# A minibinder against a fungal BAG domain protein

The target is a BAG domain-containing protein from Basidiobolus meristosporus CBS 931.73, and the sequence used here may cover only part of it.

Target sequence: MSTLQITWKRQRFHLAYTEPTLATTTLAHLKRQCSEITGVPIHAMKLSVTGAVMKDDSATLASYGLRPGSKVTLIGNKSEEALHSSGSNEEGRLISQIQGLLDKTHREITPKLREFEGEVHNYVTNPSNSDLKQRGKLTNLRNYLNEQLMQALFALDGVVCSSEFDRARNTRKAAVKETQMILDRLDAASAKLSDVKEHQ

Starting minibinder, 84 residues: SEEERRAREDYLRLLEIGEEIEREHPELLRSFAASVRGYEEIIGLIDESELPKRARRLRAYLKDIAARIADPEEREAAIRALDA

This is the structural model for those sequences.
Amino acid sequence: MSTLQITWKRQRFHLAYTEPTLATTTLAHLKRQCSEITGVPIHAMKLSVTGAVMKDDSATLASYGLRPGSKVTLIGNKSEEALHSSGSNEEGRLISQIQGLLDKTHREITPKLREFEGEVHNYVTNPSNSDLKQRGKLTNLRNYLNEQLMQALFALDGVVCSSEFDRARNTRKAAVKETQMILDRLDAASAKLSDVKEHQ
Amino acid sequence: SEEERRAREDYLRLLEIGEEIEREHPELLRSFAASVRGYEEIIGLIDESELPKRARRLRAYLKDIAARIADPEEREAAIRALDA
């Protein structure tokens, strides 16, 4: 029987293919077949032959030089939902939690911080616009941003990762460091605002 | 180092003060204790080289909160505790 041999990690399986079907079957179709067998999502899957990743999903298998008996290497992991039965599922959950907290900060806070930085720059460089109403608005925005970033930092601190979850612990450390850098930006802009004396 | 050890002690003390402020003034500080559950576990997870900066940041944050305490005597006492 004519087949392609698929190797995934330390497993091997065969898919039935003849020369006519290799000439009409697309890479997209092969990926779908492999996904059904392995549980690896199509978007996370790479198929390679002789060390070269096949990238054009609309191309036929024959156009990549595949023949009956060809060996294809599948690179990829099952979806996180399929891995829930082990301790690695808990580590994956923690990593997702940490990344979600950082993503929220970038989506909700970083644009407002850029706005704050620009408004402080304009306030500092245009003394004729230095009234108490504008300064009050900037102070209120600073206080809001500081509160949100401090809460983000505390939330990251609160993600408890046992000592064996090295990836989760490193992910949290990187997220804390990035959140600290965002706070440093806020502090720098806030210092520029504080250096401006009020009109007497 | 001695600086890092002192910063660790400061950070733990500031967490306790923050928790007390939350208990006394939940209108000013919310979810602080819930976010910092297991103080000793949290402090052990922070990179020790970052502890002096983390303590300064926490102190400044809590002082902003304490400045909004309505009772002048209580406000002054809280700020004094945070500066100690």

The site is mostly helical. On the target, Met150, Leu153, Phe154 and Leu183 offer nonpolar surface, surrounded by the acids Glu147, Asp157, Asp184 and Asp187, the polar Gln180 and the basic Arg142 and Arg172. A target loop runs through Val159, Val160 and Cys161. The starting binder meets the site with helices 2, 3 and 4.

Every structure and outcome here is computed, and nothing has been measured. Each variant carries one mutation and is compared with the template, the best design at that point, which is initially the starting sequence.

## Helix 2 and the target's Phe154

According to the prediction, mutating binder Phe32 to Ile makes the binder no better or worse at holding the target. Phe32 lies against the target's Phe154, and Ile does too, although the binder shifts its position. A branched aliphatic side chain apparently serves as well as a ring here. The template is unchanged.

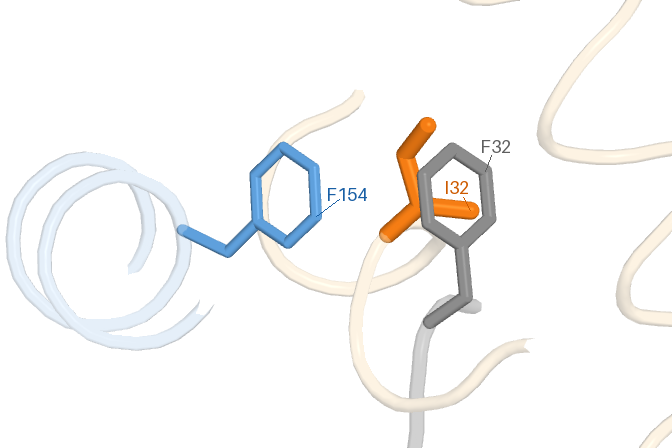
Phe32 to Ile beside target Phe154, with the old side chain in gray, the new one in orange and target residues in blue, as in all the close-ups. Only one of the repeated predictions is pictured each time, with dashes for its possible hydrogen bonds; the discussion ignores those that don't recur across predictions.

The binder is altered by mutating Ser35 to Ala, and its predicted grip stays about as it was. Both small side chains rest on the target's Phe154, so the hydroxyl seems dispensable. Binder Ile42 loses contact with target Asp157 at no evident cost. The template keeps Ser35.

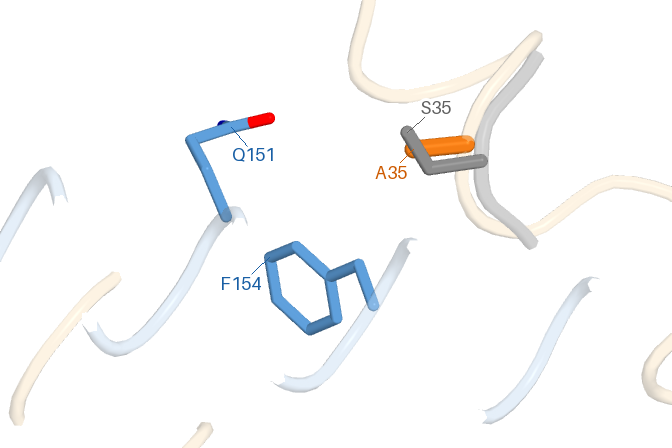
Ser35 to Ala, with target Gln151 and Phe154.

## Along helix 4

Here's my read on binder Tyr61 to Ile: probably a loss in predicted affinity. Tyr61 spreads across the target's Glu147, Met150 and Phe154 and hydrogen-bonds to Glu147, whereas Ile reaches only Met150. The binder repositions, bringing its Leu15 and Tyr39 onto Phe154 and its Phe32 onto Met150. Meanwhile, binder Leu58 leaves Phe154, and binder Arg57 loses Met150 and its hydrogen bond to target Gln180. The shorter side chain seems unable to hold helix 4 in its original seat, and Tyr61 stays.

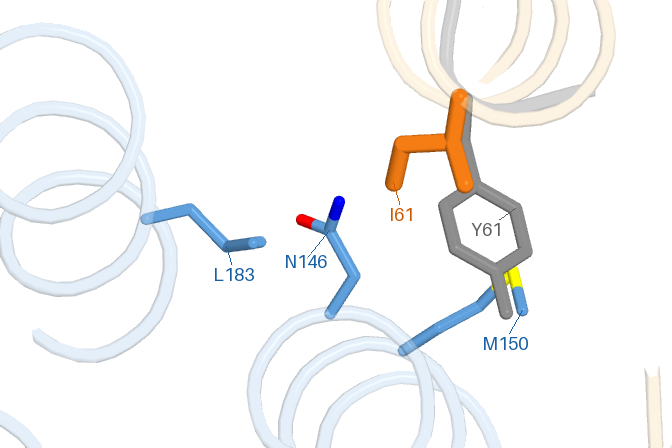
Tyr61 to Ile, with the old binder laid onto the new pose and target Asn146, Met150 and Leu183 drawn.

Checked in silico, binder Glu50 to Pro looks like a large downgrade. Glu50, in helix 4, only grazes the target's Gln180, yet with Pro the prediction finds no reliable binding arrangement. So slight a contact hardly explains this. Proline restricts the backbone and lacks an amide hydrogen, so it may disturb the helix that carries much of the interface. The mutation is dropped.

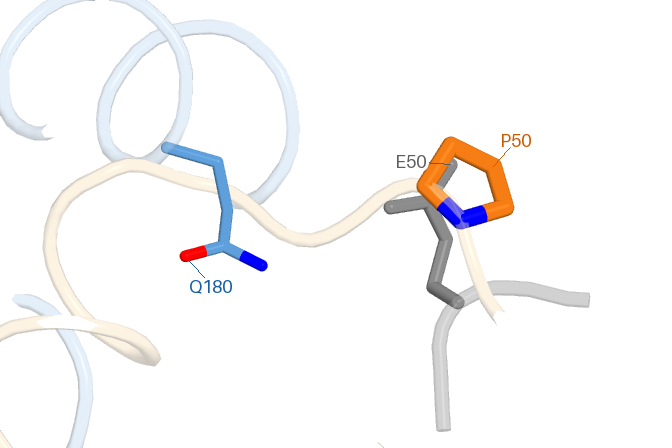
Glu50 to Pro, with the variant laid onto the template's pose near target Gln180.

The prediction has binder Tyr61 to Phe holding the target about as well as the template does. The ring still covers the target's Glu147, Met150 and Phe154. The hydrogen bond to Glu147 goes with the hydroxyl, while binder Arg68 forms a salt bridge to that same acid. Set beside the Ile variant, this suggests that the ring matters more than the hydroxyl, though the new bridge may be compensating. The template retains Tyr.

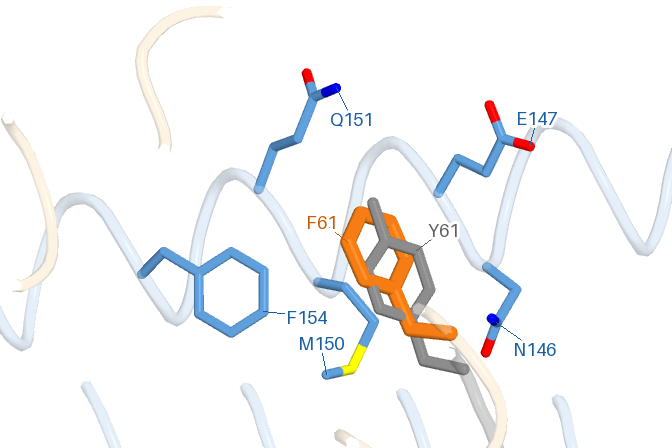
Tyr61 to Phe, with target Asn146, Glu147, Met150, Gln151 and Phe154.

The binder is altered by mutating Glu50 to Tyr, and its modelled grip loosens. Tyr brushes the target's Lys177 as well as Gln180 but settles against neither, and binder Arg57 loses its hydrogen bond to Gln180. The bulky ring may unsettle that neighboring interaction. Both Tyr and Pro also remove a negative charge, which could contribute. Glu50 stays.

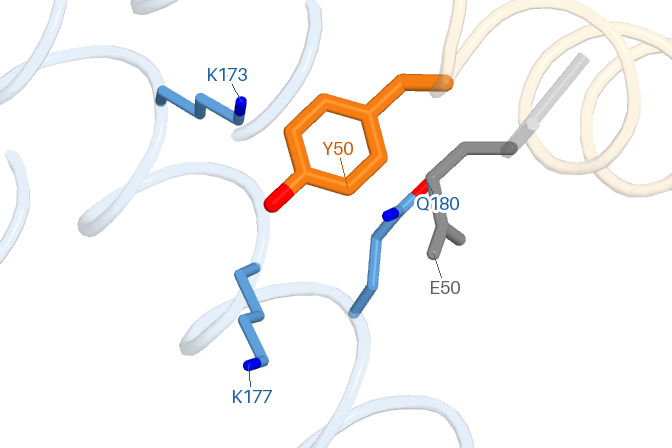
Glu50 to Tyr, with target Lys173, Lys177 and Gln180.

My read on binder Arg57 to Leu is a probable drop in computed affinity. Arg57 lies along the target's Met150 and Leu183, hydrogen-bonds to Gln180 and forms salt bridges with Asp184 and Asp187. Leu touches Gln180 and Leu183 but has no way to pair with the acids, and binder Tyr61 slips off target Phe154. Some contacts appear: the binder's Leu45 backbone hydrogen-bonds to target Arg172, while its Glu50 hydrogen-bonds to Gln180 and its Lys53 leans on that residue. They apparently cannot replace what arginine provides, so Arg57 remains.

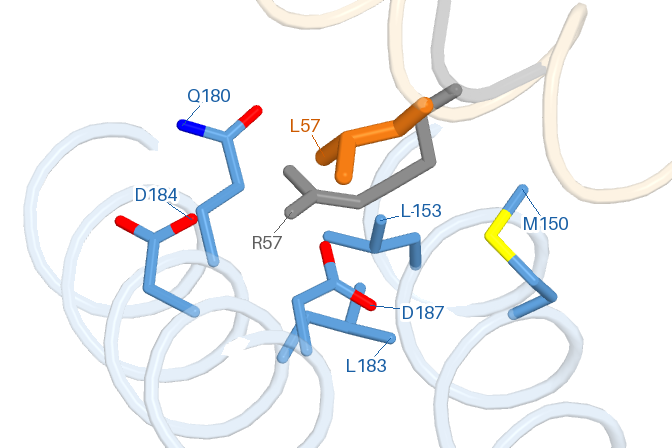
Arg57 to Leu, with target Met150, Leu153, Gln180, Leu183, Asp184 and Asp187.

Checked in silico, binder Tyr61 to Arg looks like a major downgrade. The ring that covered the target's Glu147, Met150 and Phe154 is gone, and the model cannot place the binder with confidence. Arginine might seem a natural partner for Glu147, but a flexible, charged side chain is probably a poor cover for the nonpolar surface beside it. The variant is set aside.

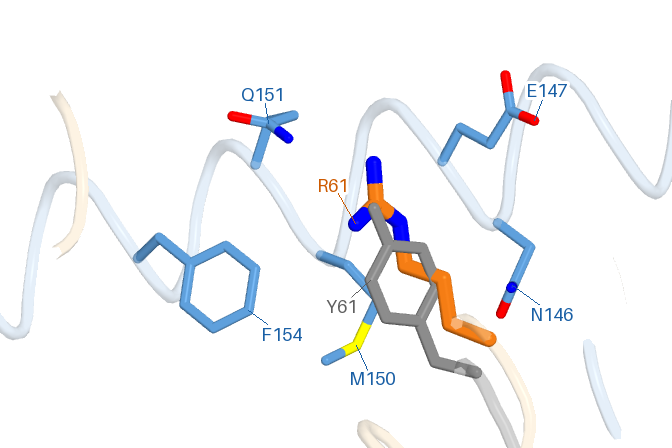
Tyr61 to Arg, with target Asn146, Glu147, Met150, Gln151 and Phe154.

According to the prediction, mutating binder Arg57 to Lys makes the binder much worse at holding the target. Lys keeps the salt bridges to target Asp184 and Asp187 and the contact with Leu183, but loses Met150 and the hydrogen bond to Gln180. Positive charge alone is evidently insufficient, and arginine's reach and broad guanidinium group probably let it serve all these partners at once. The contacts do not explain why Lys fares even worse than Leu. The template keeps Arg57.

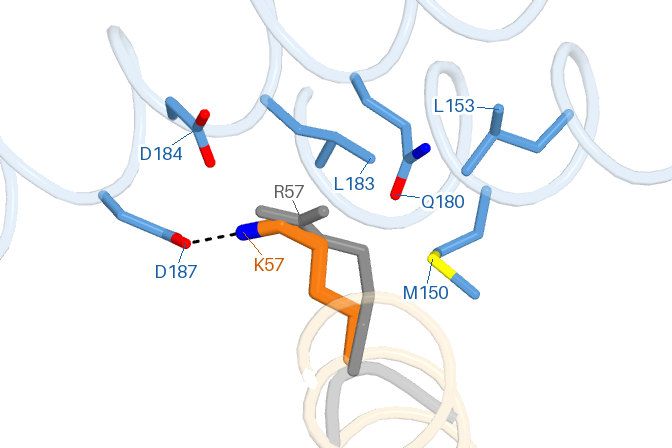
Arg57 to Lys, with target Met150, Leu153, Gln180, Leu183, Asp184 and Asp187.

The binder is altered by mutating Tyr61 to Asn, which sharply loosens its predicted grip. No trustworthy pose emerges. Asn is short and polar, and presumably cannot span the target's Glu147, Met150 and Phe154 as Tyr does. The substitutions at this position fit one reading: an aromatic ring suits it, a smaller hydrophobe does less well, and polar side chains without a ring do worst. Tyr61 stays.

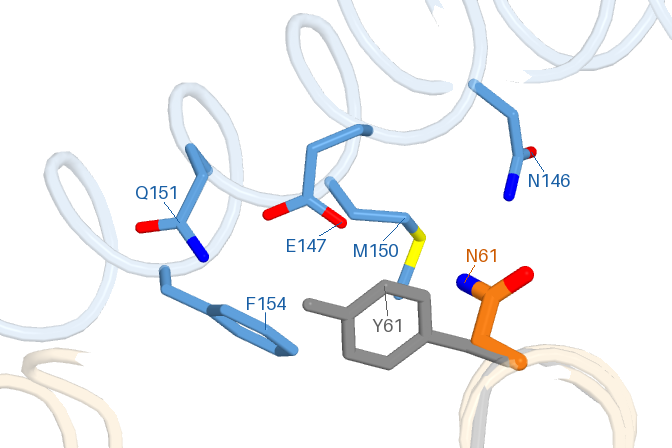
Tyr61 to Asn, with the variant laid onto the template's pose beside target Asn146, Glu147, Met150, Gln151 and Phe154.

## Around the target's Phe154 and Asp157

Here's my read on binder Ile46 to Lys: probably no real difference in predicted affinity. Ile46 sits in the loop between helices 3 and 4, just skimming the target's Asp157. Despite its complementary charge, Lys finds no lasting partner. The salt bridge from binder Asp64 to target Arg142 also disappears, which suggests that it contributes little. The template is unchanged.

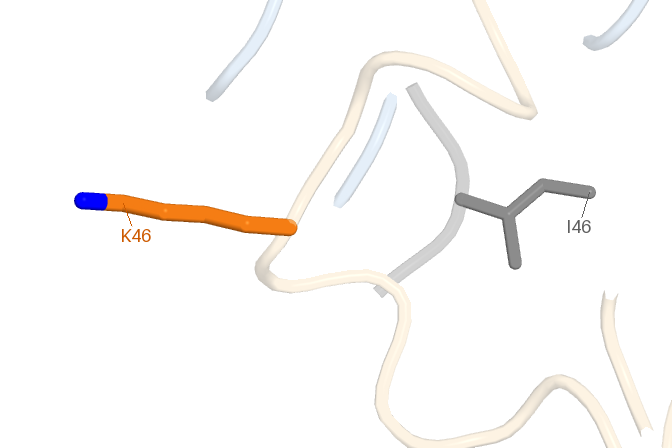
Ile46 to Lys, with the old binder laid onto the new pose and no target residue close enough to draw.

Checked in silico, binder Phe32 to Tyr looks like a wash. The ring still rests on the target's Phe154, and the added hydroxyl makes no hydrogen bond to the target. Binder Ile46 settles against target Asp157 without a clear benefit. With Phe, Ile and Tyr performing alike, position 32 appears tolerant of different large hydrophobic groups. Phe32 is retained.

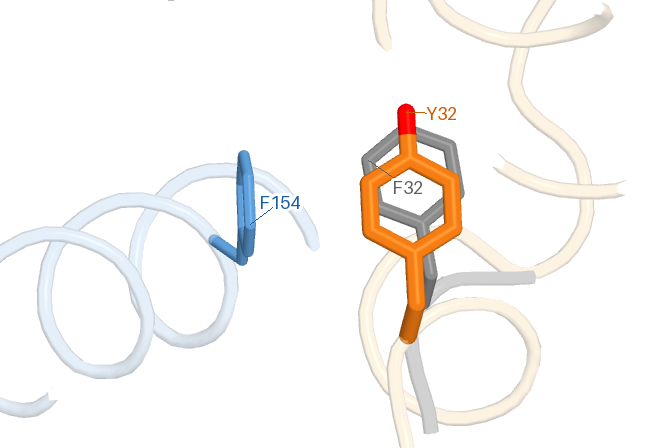
Phe32 to Tyr, with target Phe154.

The prediction has binder Leu58 to Glu making the binder far worse at holding the target. Leu58 reaches from helix 4 onto the target's Phe154, and with Glu in its place no dependable pose is found. The likely cause is the cost of burying a carboxylate against an aromatic ring, on a target face already rich in acids. Leu58 stays.

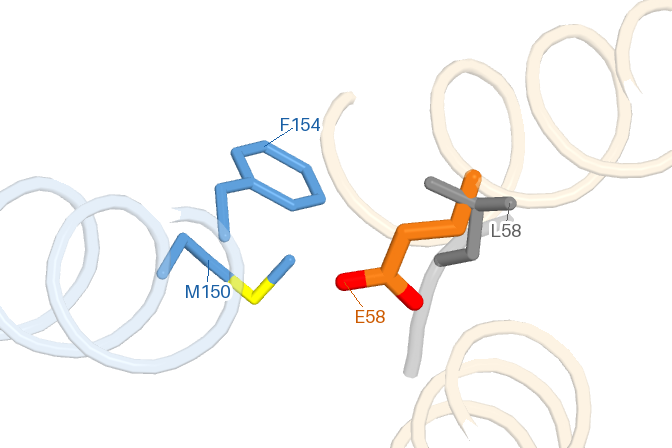
Leu58 to Glu, with target Met150 and Phe154.

## Helix 3 and the target's Asp157 to Arg172 stretch

The binder is altered by mutating Ile42 to Arg, and its predicted grip tightens. Ile42 lay against the target's Asp157. Arg instead lies on Gly158, while binder Tyr39 now touches Asp157 and hydrogen-bonds to it. A long, positive side chain plausibly suits this acidic region better than a hydrophobe, although no salt bridge from Arg42 appears and part of the gain may come through Tyr39. This variant becomes the template.

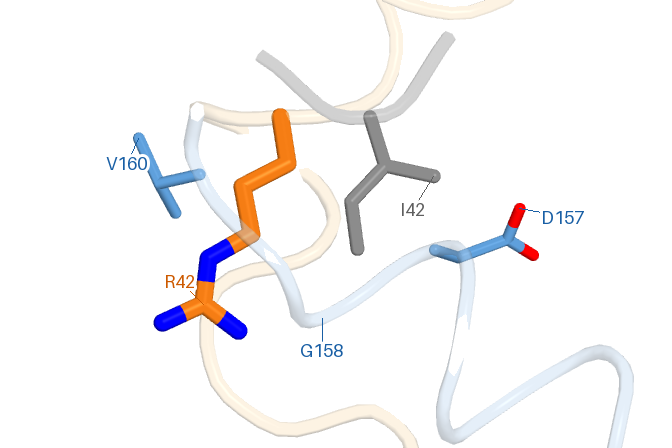
Ile42 to Arg, with target Asp157, Gly158 and Val160.

My read on binder Leu45 to Gln, made with Arg42 in place, is a probable gain in predicted affinity. In the template, Leu45 offers only a backbone hydrogen bond to the target's Arg172. Gln keeps it, rests against Val160 and Arg172, and adds hydrogen bonds to Arg172 and the backbone of Cys161. An amide can both donate and accept, which probably suits a loop with exposed backbone next to an arginine.

The neighbors adjust too. Binder Arg42 now hydrogen-bonds to the backbone of target Phe154 and, along with binder Ile46, touches Asp157, while Tyr39 lets go of that acid. Gln45 is carried forward.

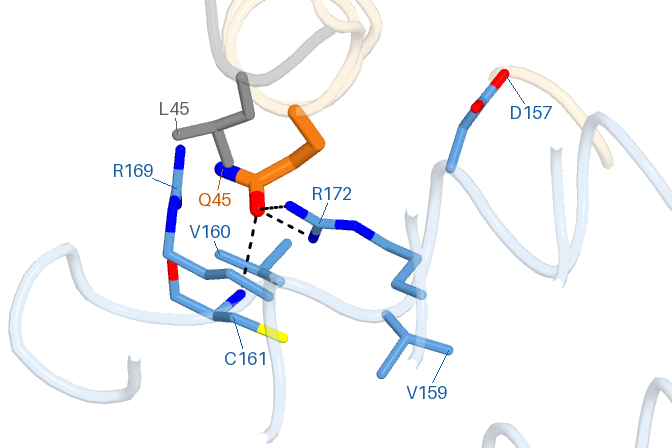
Leu45 to Gln, with target Asp157, Val159, Val160, Cys161, Arg169 and Arg172.

## What the target wants

The best design combines Ile42 to Arg with Leu45 to Gln. It is predicted to bind far better than the start, and its interface is modelled with confidence.

Final sequence: SEEERRAREDYLRLLEIGEEIEREHPELLRSFAASVRGYEERIGQIDESELPKRARRLRAYLKDIAARIADPEEREAAIRALDA

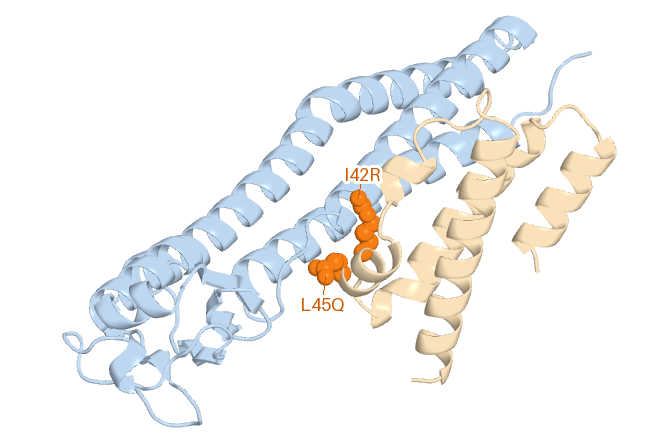
The final complex, with the target in pale blue, the binder in pale orange and the side chains that differ from the start as orange spheres.

The predictions favor nonpolar cover for the target's Met150 and Phe154. On the binder, that means Leu at 58 and an aromatic ring at 61, with more freedom at 32 and a small residue at 35. They favor arginine specifically at binder position 57, where it links the target's Met150 and Leu183 to Gln180, Asp184 and Asp187. Binder Lys53 and Arg54 also pair with target Asp184 and Asp157, though neither is varied here.

On helix 3, the predictions favor long polar side chains that can hydrogen-bond to the target's backbone: Arg42 beside Asp157 and Gly158, and Gln45 between Cys161 and Arg172. They disfavor an acid at binder position 58, nonaromatic replacements at 61, Lys or Leu at 57, and Pro or Tyr at 50, even though Glu50 itself scarcely meets the target.